The target is an aminotransferase class V domain-containing protein from a eukaryote, and the binder is a nanobody; residues are numbered sequentially along each chain shown.

Target sequence: TEQVSVKIKGVARFYRSRKKHLITTQTEHKCVLDSCRSLEAEGFQVTYLPVKKSGIIDLKELEAAIRPDTSLVSVMTVNNEIGVKQPIAEIGRICSSRKVYFHTDAAQAVGKIPLDVNDMKIDLMSISGHKIYGPKGTRPS

Starting binder sequence: QVQLVESGGALVQPGGSLRLSCAASGFTSSINYARWYRQAPGKEREWVAGMFFKTGHISYEDSVKGRFTISRDDARNTVYLQMNSLKPEDTAVYYCNVEVRRNYWGQGTQVTVSS

Modelled complex:
Amino acid sequence: TEQVSVKIKGVARFYRSRKKHLITTQTEHKCVLDSCRSLEAEGFQVTYLPVKKSGIIDLKELEAAIRPDTSLVSVMTVNNEIGVKQPIAEIGRICSSRKVYFHTDAAQAVGKIPLDVNDMKIDLMSISGHKIYGPKGTRPS
Amino acid sequence: QVQLVESGGALVQPGGSLRLSCAASGFTSSINYARWYRQAPGKEREWVAGMFFKTGHISYEDSVKGRFTISRDDARNTVYLQMNSLKPEDTAVYYCNVEVRRNYWGQGTQVTVSS
Repeated sequence: TEQVSVKIKGVARFYRSRKKHLITTQTEHKCVLDSCRSLEAEGFQVTYLPVKKSGIIDLKELEAAIRPDTSLVSVMTVNNEIGVKQPIAEIGRICSSRKVYFHTDAAQAVGKIPLDVNDMKIDLMSISGHKIYGPKGTRPS
Repeated sequence: QVQLVESGGALVQPGGSLRLSCAASGFTSSINYARWYRQAPGKEREWVAGMFFKTGHISYEDSVKGRFTISRDDARNTVYLQMNSLKPEDTAVYYCNVEVRRNYWGQGTQVTVSS
């Protein structure tokens, strides 16, 4: 069961009377993109930030794209299909300073990079159960 | 077939002005966001300006704020970047980017600011 839809839509709908803008990236997984598409059908506007050749977003563009009506920024931590780790701590600082909620899809980050929601100023985190399995999913004990 | 063609790049003296054009074809009325980027020799591409089509909200990178203006002409399917008070550090290839459901890029137009 995907928790991404609940978290993204929950924040967006809570603020819908005053804030109808969200920001994500062009390289998110289907669950994030589908949630954003659903919100667009409800009248929200979503910005899909492009990535550089490195796969990393432009942080100056992120900060400039945040508007008074922006309620949520959603950027995945790691995308294995393109070999990319986003600068989550910097993104968290931007979102915190602009008082915008920061969600991260951490499904592909578990076991690969350290994550500290307080240090990185992450407001919401999504983790997939199948990404938390031990090596090969075996049970030796 | 979606195409973006930039034009208007030229050699200009410091303090001068240029208007860049980004002509879009093959697009529908579903353009969400238009952007300009630039890349100087030996440097990374950097974001310059963006415009949201539905709301008209416009944003600029700090170093160009007050000097550059992004605008559009819906009848011609064209996005513009008016560049005033040009400085040598504005020298770069300028790229147009348009977001519909994915991002589309033009080929770039060269702007050179030199005395």

Every structure and outcome below is computed, not measured: the effect of each change was inferred from how a structure prediction model scored the interface.

### Round 1: N32L

The first substitution was N32L, in CDR1 of the starting design. By the model's reckoning, the N32L variant was a far weaker binder than the parent, which stayed as it was. N32 had only grazed the target's Q45. With leucine there, the model could not settle on a reliable placement for the complex, so there are no new contacts to read. A plausible reason is polarity: leucine cannot hydrogen-bond, and its neighbor on the target is a polar glutamine.

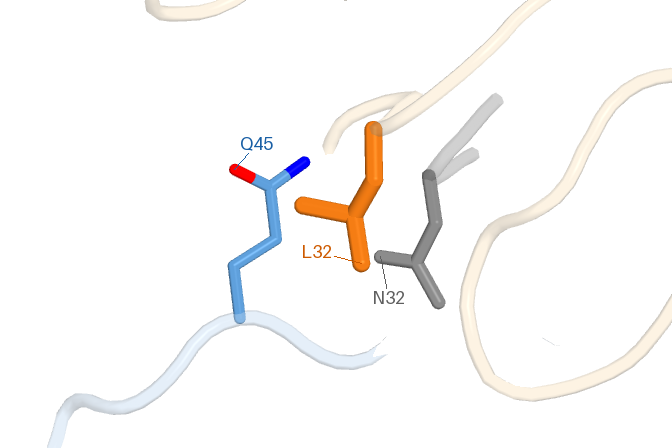
N32L in close-up, with the old side chain in gray, the new one in orange and the target's Q45 in blue. Here and below, any dashes link polar atoms that lie close in one sampled model; only those that persist from model to model count as bonds in the text.

### Round 2: N32T, F52G and T55N

This round combined N32T in CDR1 with F52G and T55N in CDR2. Together they were predicted to weaken binding, by a plain margin, and the parent was kept. F52 had lain against the target's Q45 and R67; G52 made no lasting contact. T32 made none either, and the nearby Y33 lost its packing on T47. N55 did gain a hydrogen bond to Q45 and packed on Q45 and R67, where T55 had made only slight contact. Glycine has no side chain to replace the phenylalanine ring, which may have cost more than N55 returned, but the three effects cannot be separated.

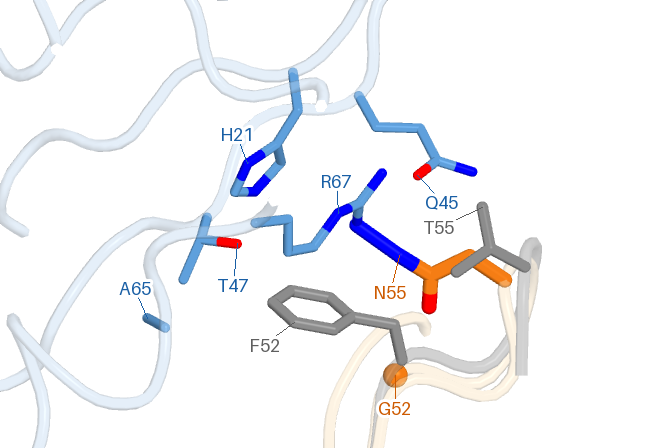
T55N and F52G in close-up, with the target's H21, Q45, T47, A65 and R67.

### Round 3: F52Q, T55D and S59V

Three CDR2 positions changed at once: F52Q, T55D and S59V. Upon these substitutions, the complex with the target was predicted to form about as readily as before, so the parent was not replaced. Q52 only skimmed Q45, V46 and T47, giving up the packing of F52 on Q45 and R67. D55, however, formed a salt bridge with the target's R67, and V59 packed on A64 just as S59 had. The new pairing of opposite charges may have offset the lost aromatic contact.

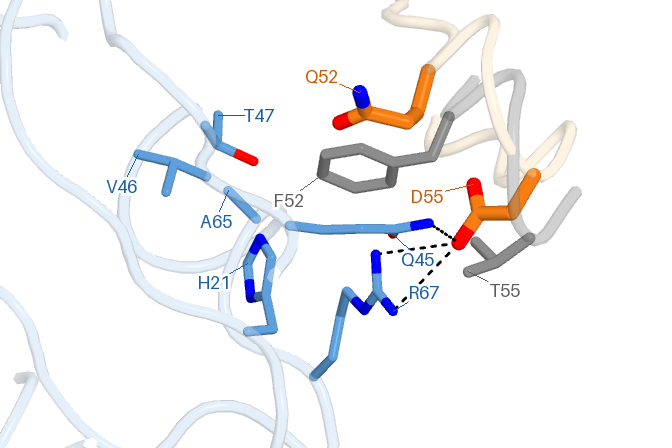
F52Q and T55D in close-up, with the target's H21, Q45, V46, T47, A65 and R67.

### Round 4: F52I and H57Q

Here F52I was paired with H57Q, both in CDR2. The pair probably impaired binding, and severely, according to the prediction; the parent stood. In the parent, F52 packed on Q45 and R67, and H57 also packed on R67. The variant had no dependable modelled position, so its own contacts are unknown. Both changes removed an aromatic ring from beside the arginine, a likely but unproven cause, and the round does not show which mattered more.

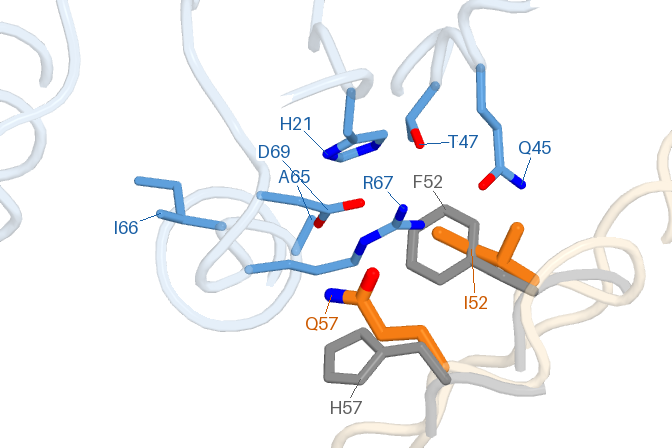
F52I and H57Q in close-up, the variant laid onto the parent's pose, with the target's H21, Q45, T47, A65, I66, R67 and D69.

### Round 5: E99M

The single substitution E99M fell in CDR3. By the model's reckoning, the E99M variant was a stronger binder than the parent, and it became the new parent. E99 had packed on the target's Y48 and hydrogen-bonded to that residue's backbone. M99 gave up the hydrogen bond but packed on both T47 and Y48. Elsewhere, Y37 now packed on the target's E61, F52 reached A65, and R101 formed a salt bridge with E40. Methionine's uncharged, flexible side chain may suit packing across T47 and Y48 well enough to cover the lost hydrogen bond.

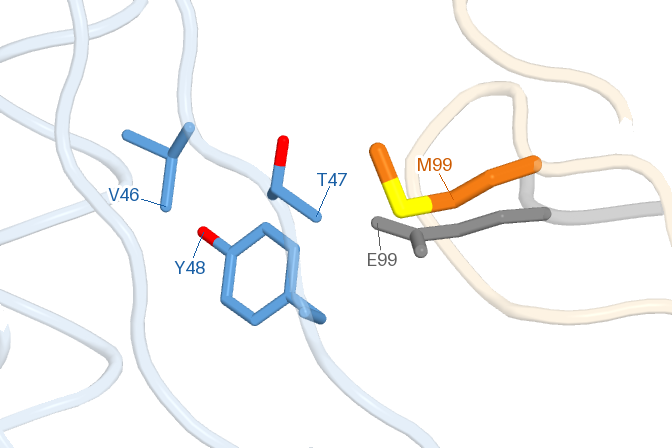
E99M in close-up, with the target's V46, T47 and Y48.

### Round 6: N32L

N32L was tried again, this time in the parent carrying M99. It was predicted to weaken binding greatly, and the parent was retained. N32 still made only slight contact with Q45, and the leucine variant again lacked a trustworthy pose. The change at position 99 had not made leucine acceptable here, which fits the earlier inference that this spot favors a polar side chain.

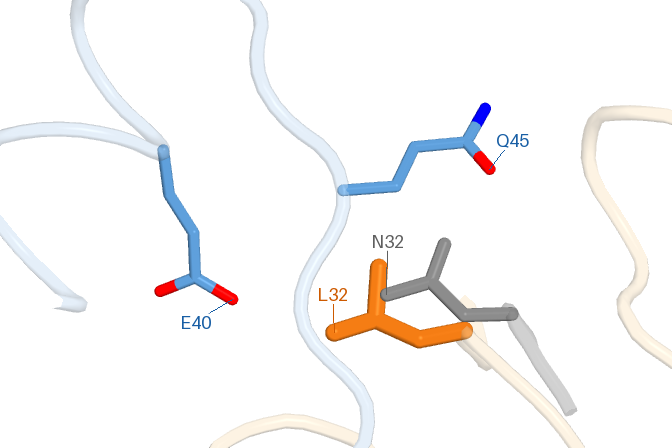
N32L in close-up in the M99 parent, with the target's E40 and Q45.

### Round 7: T55D, R101N and N103F

This round joined T55D in CDR2 to R101N and N103F in CDR3. Upon these substitutions, the complex was predicted to form far less readily, and the parent was unchanged. D55 made a salt bridge with the target's R67, as it had before. But N101 lost the salt bridge between R101 and E40, keeping only a slight touch on R37. F103 packed on Q26, Y48, L49 and P50, yet gave up N103's hydrogen bonds to Q26 and to the backbone of Y48. F52 also lost its packing on A65 and R67. The loss of polar and charged contacts in CDR3 may have outweighed the gains, though no single change can be blamed.

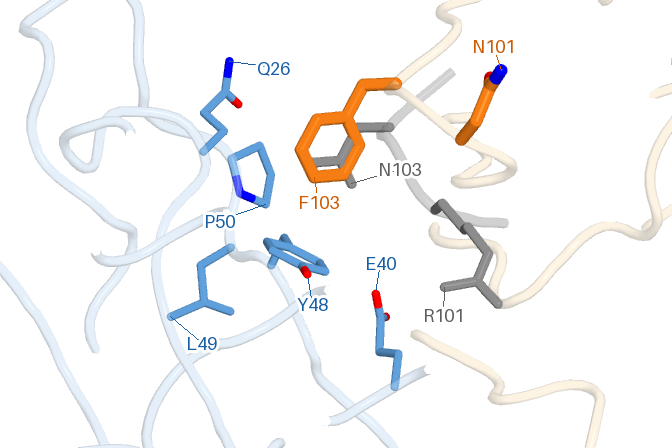
N103F and R101N in close-up, with the target's Q26, E40, Y48, L49 and P50.

### Round 8: T55L

T55L was tested alone in CDR2. It probably impaired binding by a wide margin, on the model's prediction, so the parent remained. T55 had made only slight contact with the target's R67, and the leucine variant could not be placed with confidence. Leucine offers nothing to pair with the charge of the arginine, a reasonable but unconfirmed explanation.

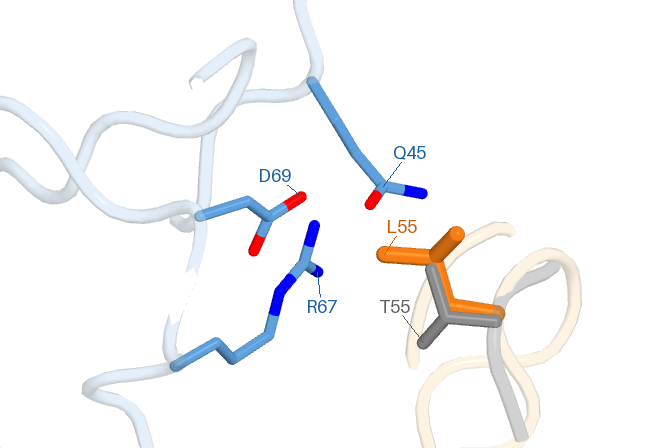
T55L in close-up, with the target's Q45, R67 and D69.

### Round 9: S29G and T55Q

S29G in CDR1 was combined with T55Q in CDR2. By the model's reckoning, this variant was a far weaker binder than the parent, which was kept. S29 had no lasting contact with the target, and T55 only brushed R67. No reliable pose emerged for the variant. The contacts do not explain the size of the drop, and the round cannot say which substitution caused it.

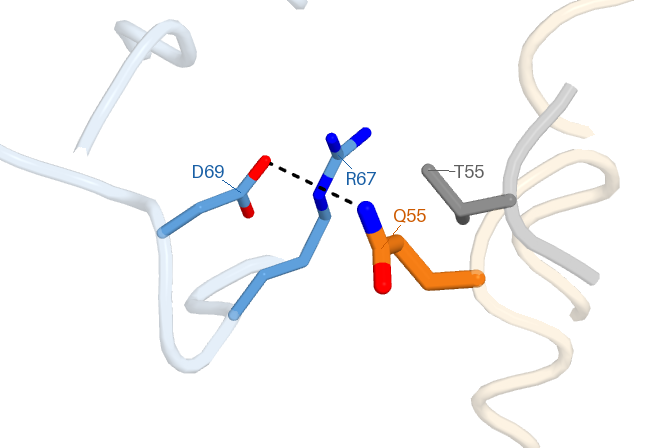
T55Q in close-up, with the target's R67 and D69.

### Round 10: F52N

F52N was tested on its own. It was predicted to weaken binding severely, and the parent held. F52 had packed on the target's A65 and R67; with asparagine, the complex had no settled modelled arrangement. Asparagine is smaller and lacks an aromatic ring, so it probably could not fill the same space against those two residues.

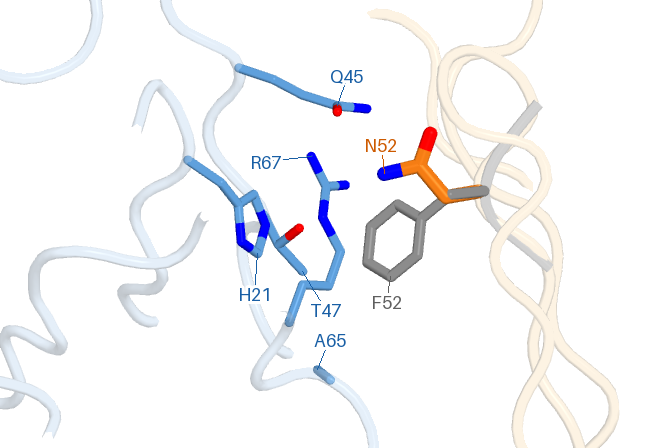
F52N in close-up, the variant laid onto the parent's pose, with the target's H21, Q45, T47, A65 and R67.

### Round 11: N32S, H57T and R101L

The substitutions were N32S in CDR1, H57T in CDR2 and R101L in CDR3. Upon them, the complex was predicted to form far less readily, and the parent carried on. At stake were N32's light touch on Q45, H57's packing on R67, and R101's salt bridge with E40. The variant's pose was too uncertain to show what replaced them. Leucine cannot form a salt bridge, which may have contributed, but the three effects remain tangled.

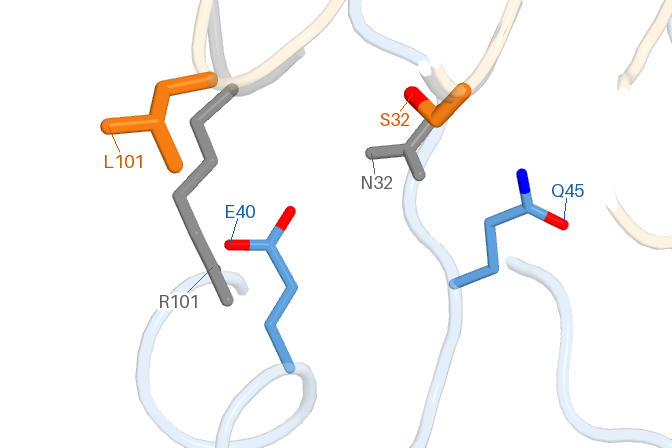
R101L and N32S in close-up, the variant laid onto the parent's pose, with the target's E40 and Q45.

### Round 12: H57K and S59T

Two CDR2 substitutions came together: H57K and S59T. They probably improved binding, by a plain margin in the prediction, and the variant became the parent. H57 had packed on R67; K57 instead hydrogen-bonded to the backbone of the target's A64 and I66, despite sitting near the like charge of R98. T59 kept S59's packing on A64, and Y33 gained a hydrogen bond to the target's E61. Lysine's long, polar side chain may explain the new backbone contacts, but the gain belongs to the pair.

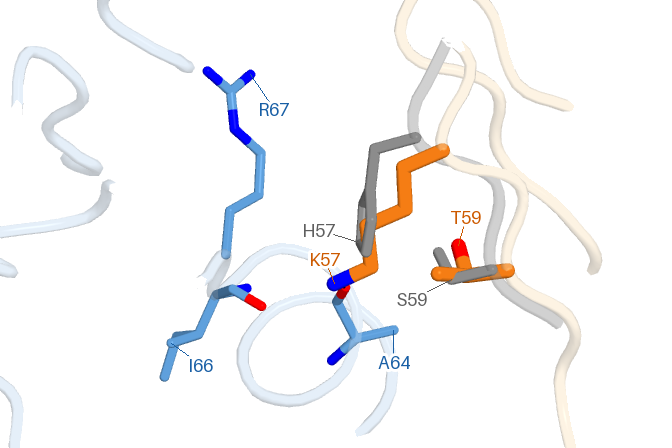
H57K and S59T in close-up, with the target's A64, I66 and R67.

### Round 13: F52Y and N103D

F52Y in CDR2 was paired with N103D in CDR3. By the model's reckoning, the variant was a far weaker binder than the parent, which stayed in place. F52 had packed on A65 and R67, while N103 hydrogen-bonded to Q26 and to the backbone of Y48. The variant gave no firm pose. Tyrosine keeps the aromatic ring and aspartate introduces a charge, but the contacts do not reveal which change did the harm.

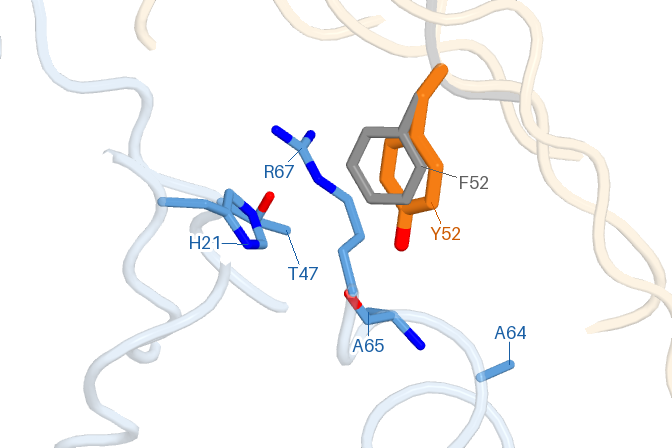
F52Y in close-up, the variant laid onto the parent's pose, with the target's H21, T47, A64, A65 and R67.

### Round 14: R35L

R35L, in CDR1, was tested alone. It was predicted to weaken binding greatly, and the parent was left unaltered. R35 had formed a salt bridge with the target's E61, hydrogen-bonded to the backbone of Y48 and packed on P50. The leucine variant had no credible placement. Leucine can supply neither the charge nor the hydrogen bond, which probably accounts for the loss.

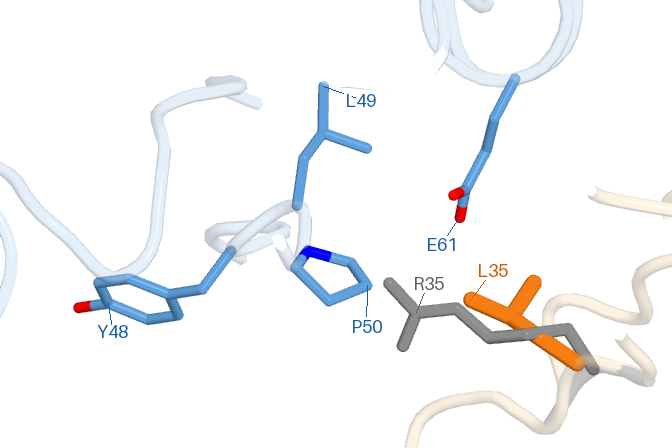
R35L in close-up, the variant laid onto the parent's pose, with the target's Y48, L49, P50 and E61.

### Round 15: N32D, T55Q and M99E

This round combined N32D, T55Q and M99E, the last restoring the original CDR3 residue. Upon these substitutions, the complex was predicted to form more readily, by a plain margin, and the variant became the parent. D32 packed on Q45 as N32 had. Q55 gained hydrogen bonds to Q45 and R67 and packed on R67. E99 kept the packing on T47 and Y48 and regained the hydrogen bond to the backbone of Y48. N103 exchanged its hydrogen bond to Q26 for packing on it. The added polar contacts may have helped, but the three substitutions cannot be ranked.

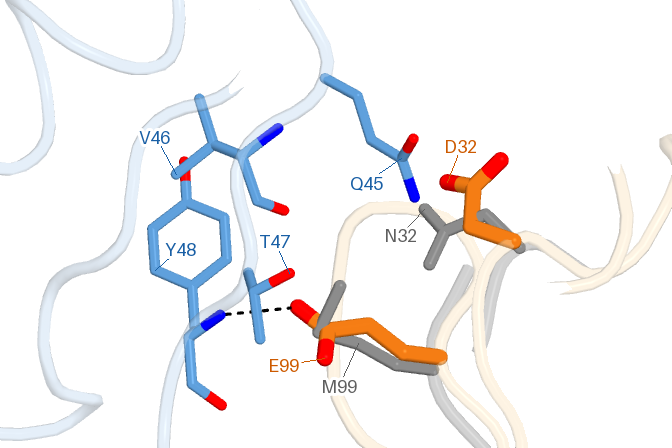
M99E and N32D in close-up, with the target's Q45, V46, T47 and Y48.

### Round 16: D32N and T59S

D32N and T59S each restored a starting residue. Together they probably made little difference to binding, on the model's prediction, so the parent was not replaced. N32 packed on Q45 just as D32 had. S59 kept the packing on A64 and added a hydrogen bond to its backbone, while Y33 lost its bond to the target's E61 and Q55 lost its bond to R67. These small exchanges may have roughly balanced.

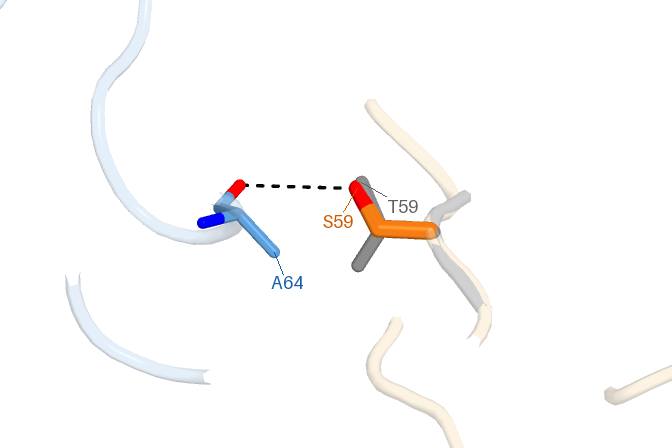
T59S in close-up, with the target's A64.

### The best design

The overall best was the variant from round 15, predicted to bind far better than the starting design, with a confidently modelled interface. It differs from the start by N32D, T55Q, H57K and S59T.

Final binder sequence: QVQLVESGGALVQPGGSLRLSCAASGFTSSIDYARWYRQAPGKEREWVAGMFFKQGKITYEDSVKGRFTISRDDARNTVYLQMNSLKPEDTAVYYCNVEVRRNYWGQGTQVTVSS

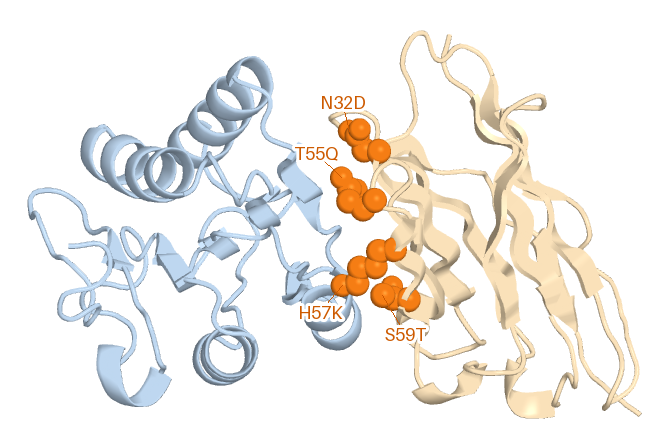
The whole final complex, with the target in pale blue, the binder in pale orange and the side chains that differ from the start as orange spheres.

### What this target wants from a binder

The predictions favor keeping arginine at position 35, where it meets the target's E61, Y48 and P50; leucine there was heavily penalized on its own. They also favor phenylalanine at 52, packed near A65 and R67. Asparagine alone failed badly in the model, and only the glutamine variant, accompanied by a new salt bridge at 55, held level.

Beside Q45, position 32 favors a polar or acidic side chain: asparagine and aspartate both served, while leucine failed twice. At 55, leucine is best avoided. Glutamine appeared in both a losing and a winning combination, so its value seems to depend on its companions. Aspartate's salt bridge with R67 did not guarantee a gain.

Lysine at 57 looks promising for reaching the backbone of A64 and I66, though it was tested only alongside S59T. Position 59 needs just a small side chain against A64; serine, threonine and valine all kept that contact. At 99, methionine helped by itself, yet glutamate returned in a better combination, so either can suit T47 and Y48. Changes at 101 and 103 came only in losing groups, which makes R101 and N103 sensible to keep, without proving that either is essential.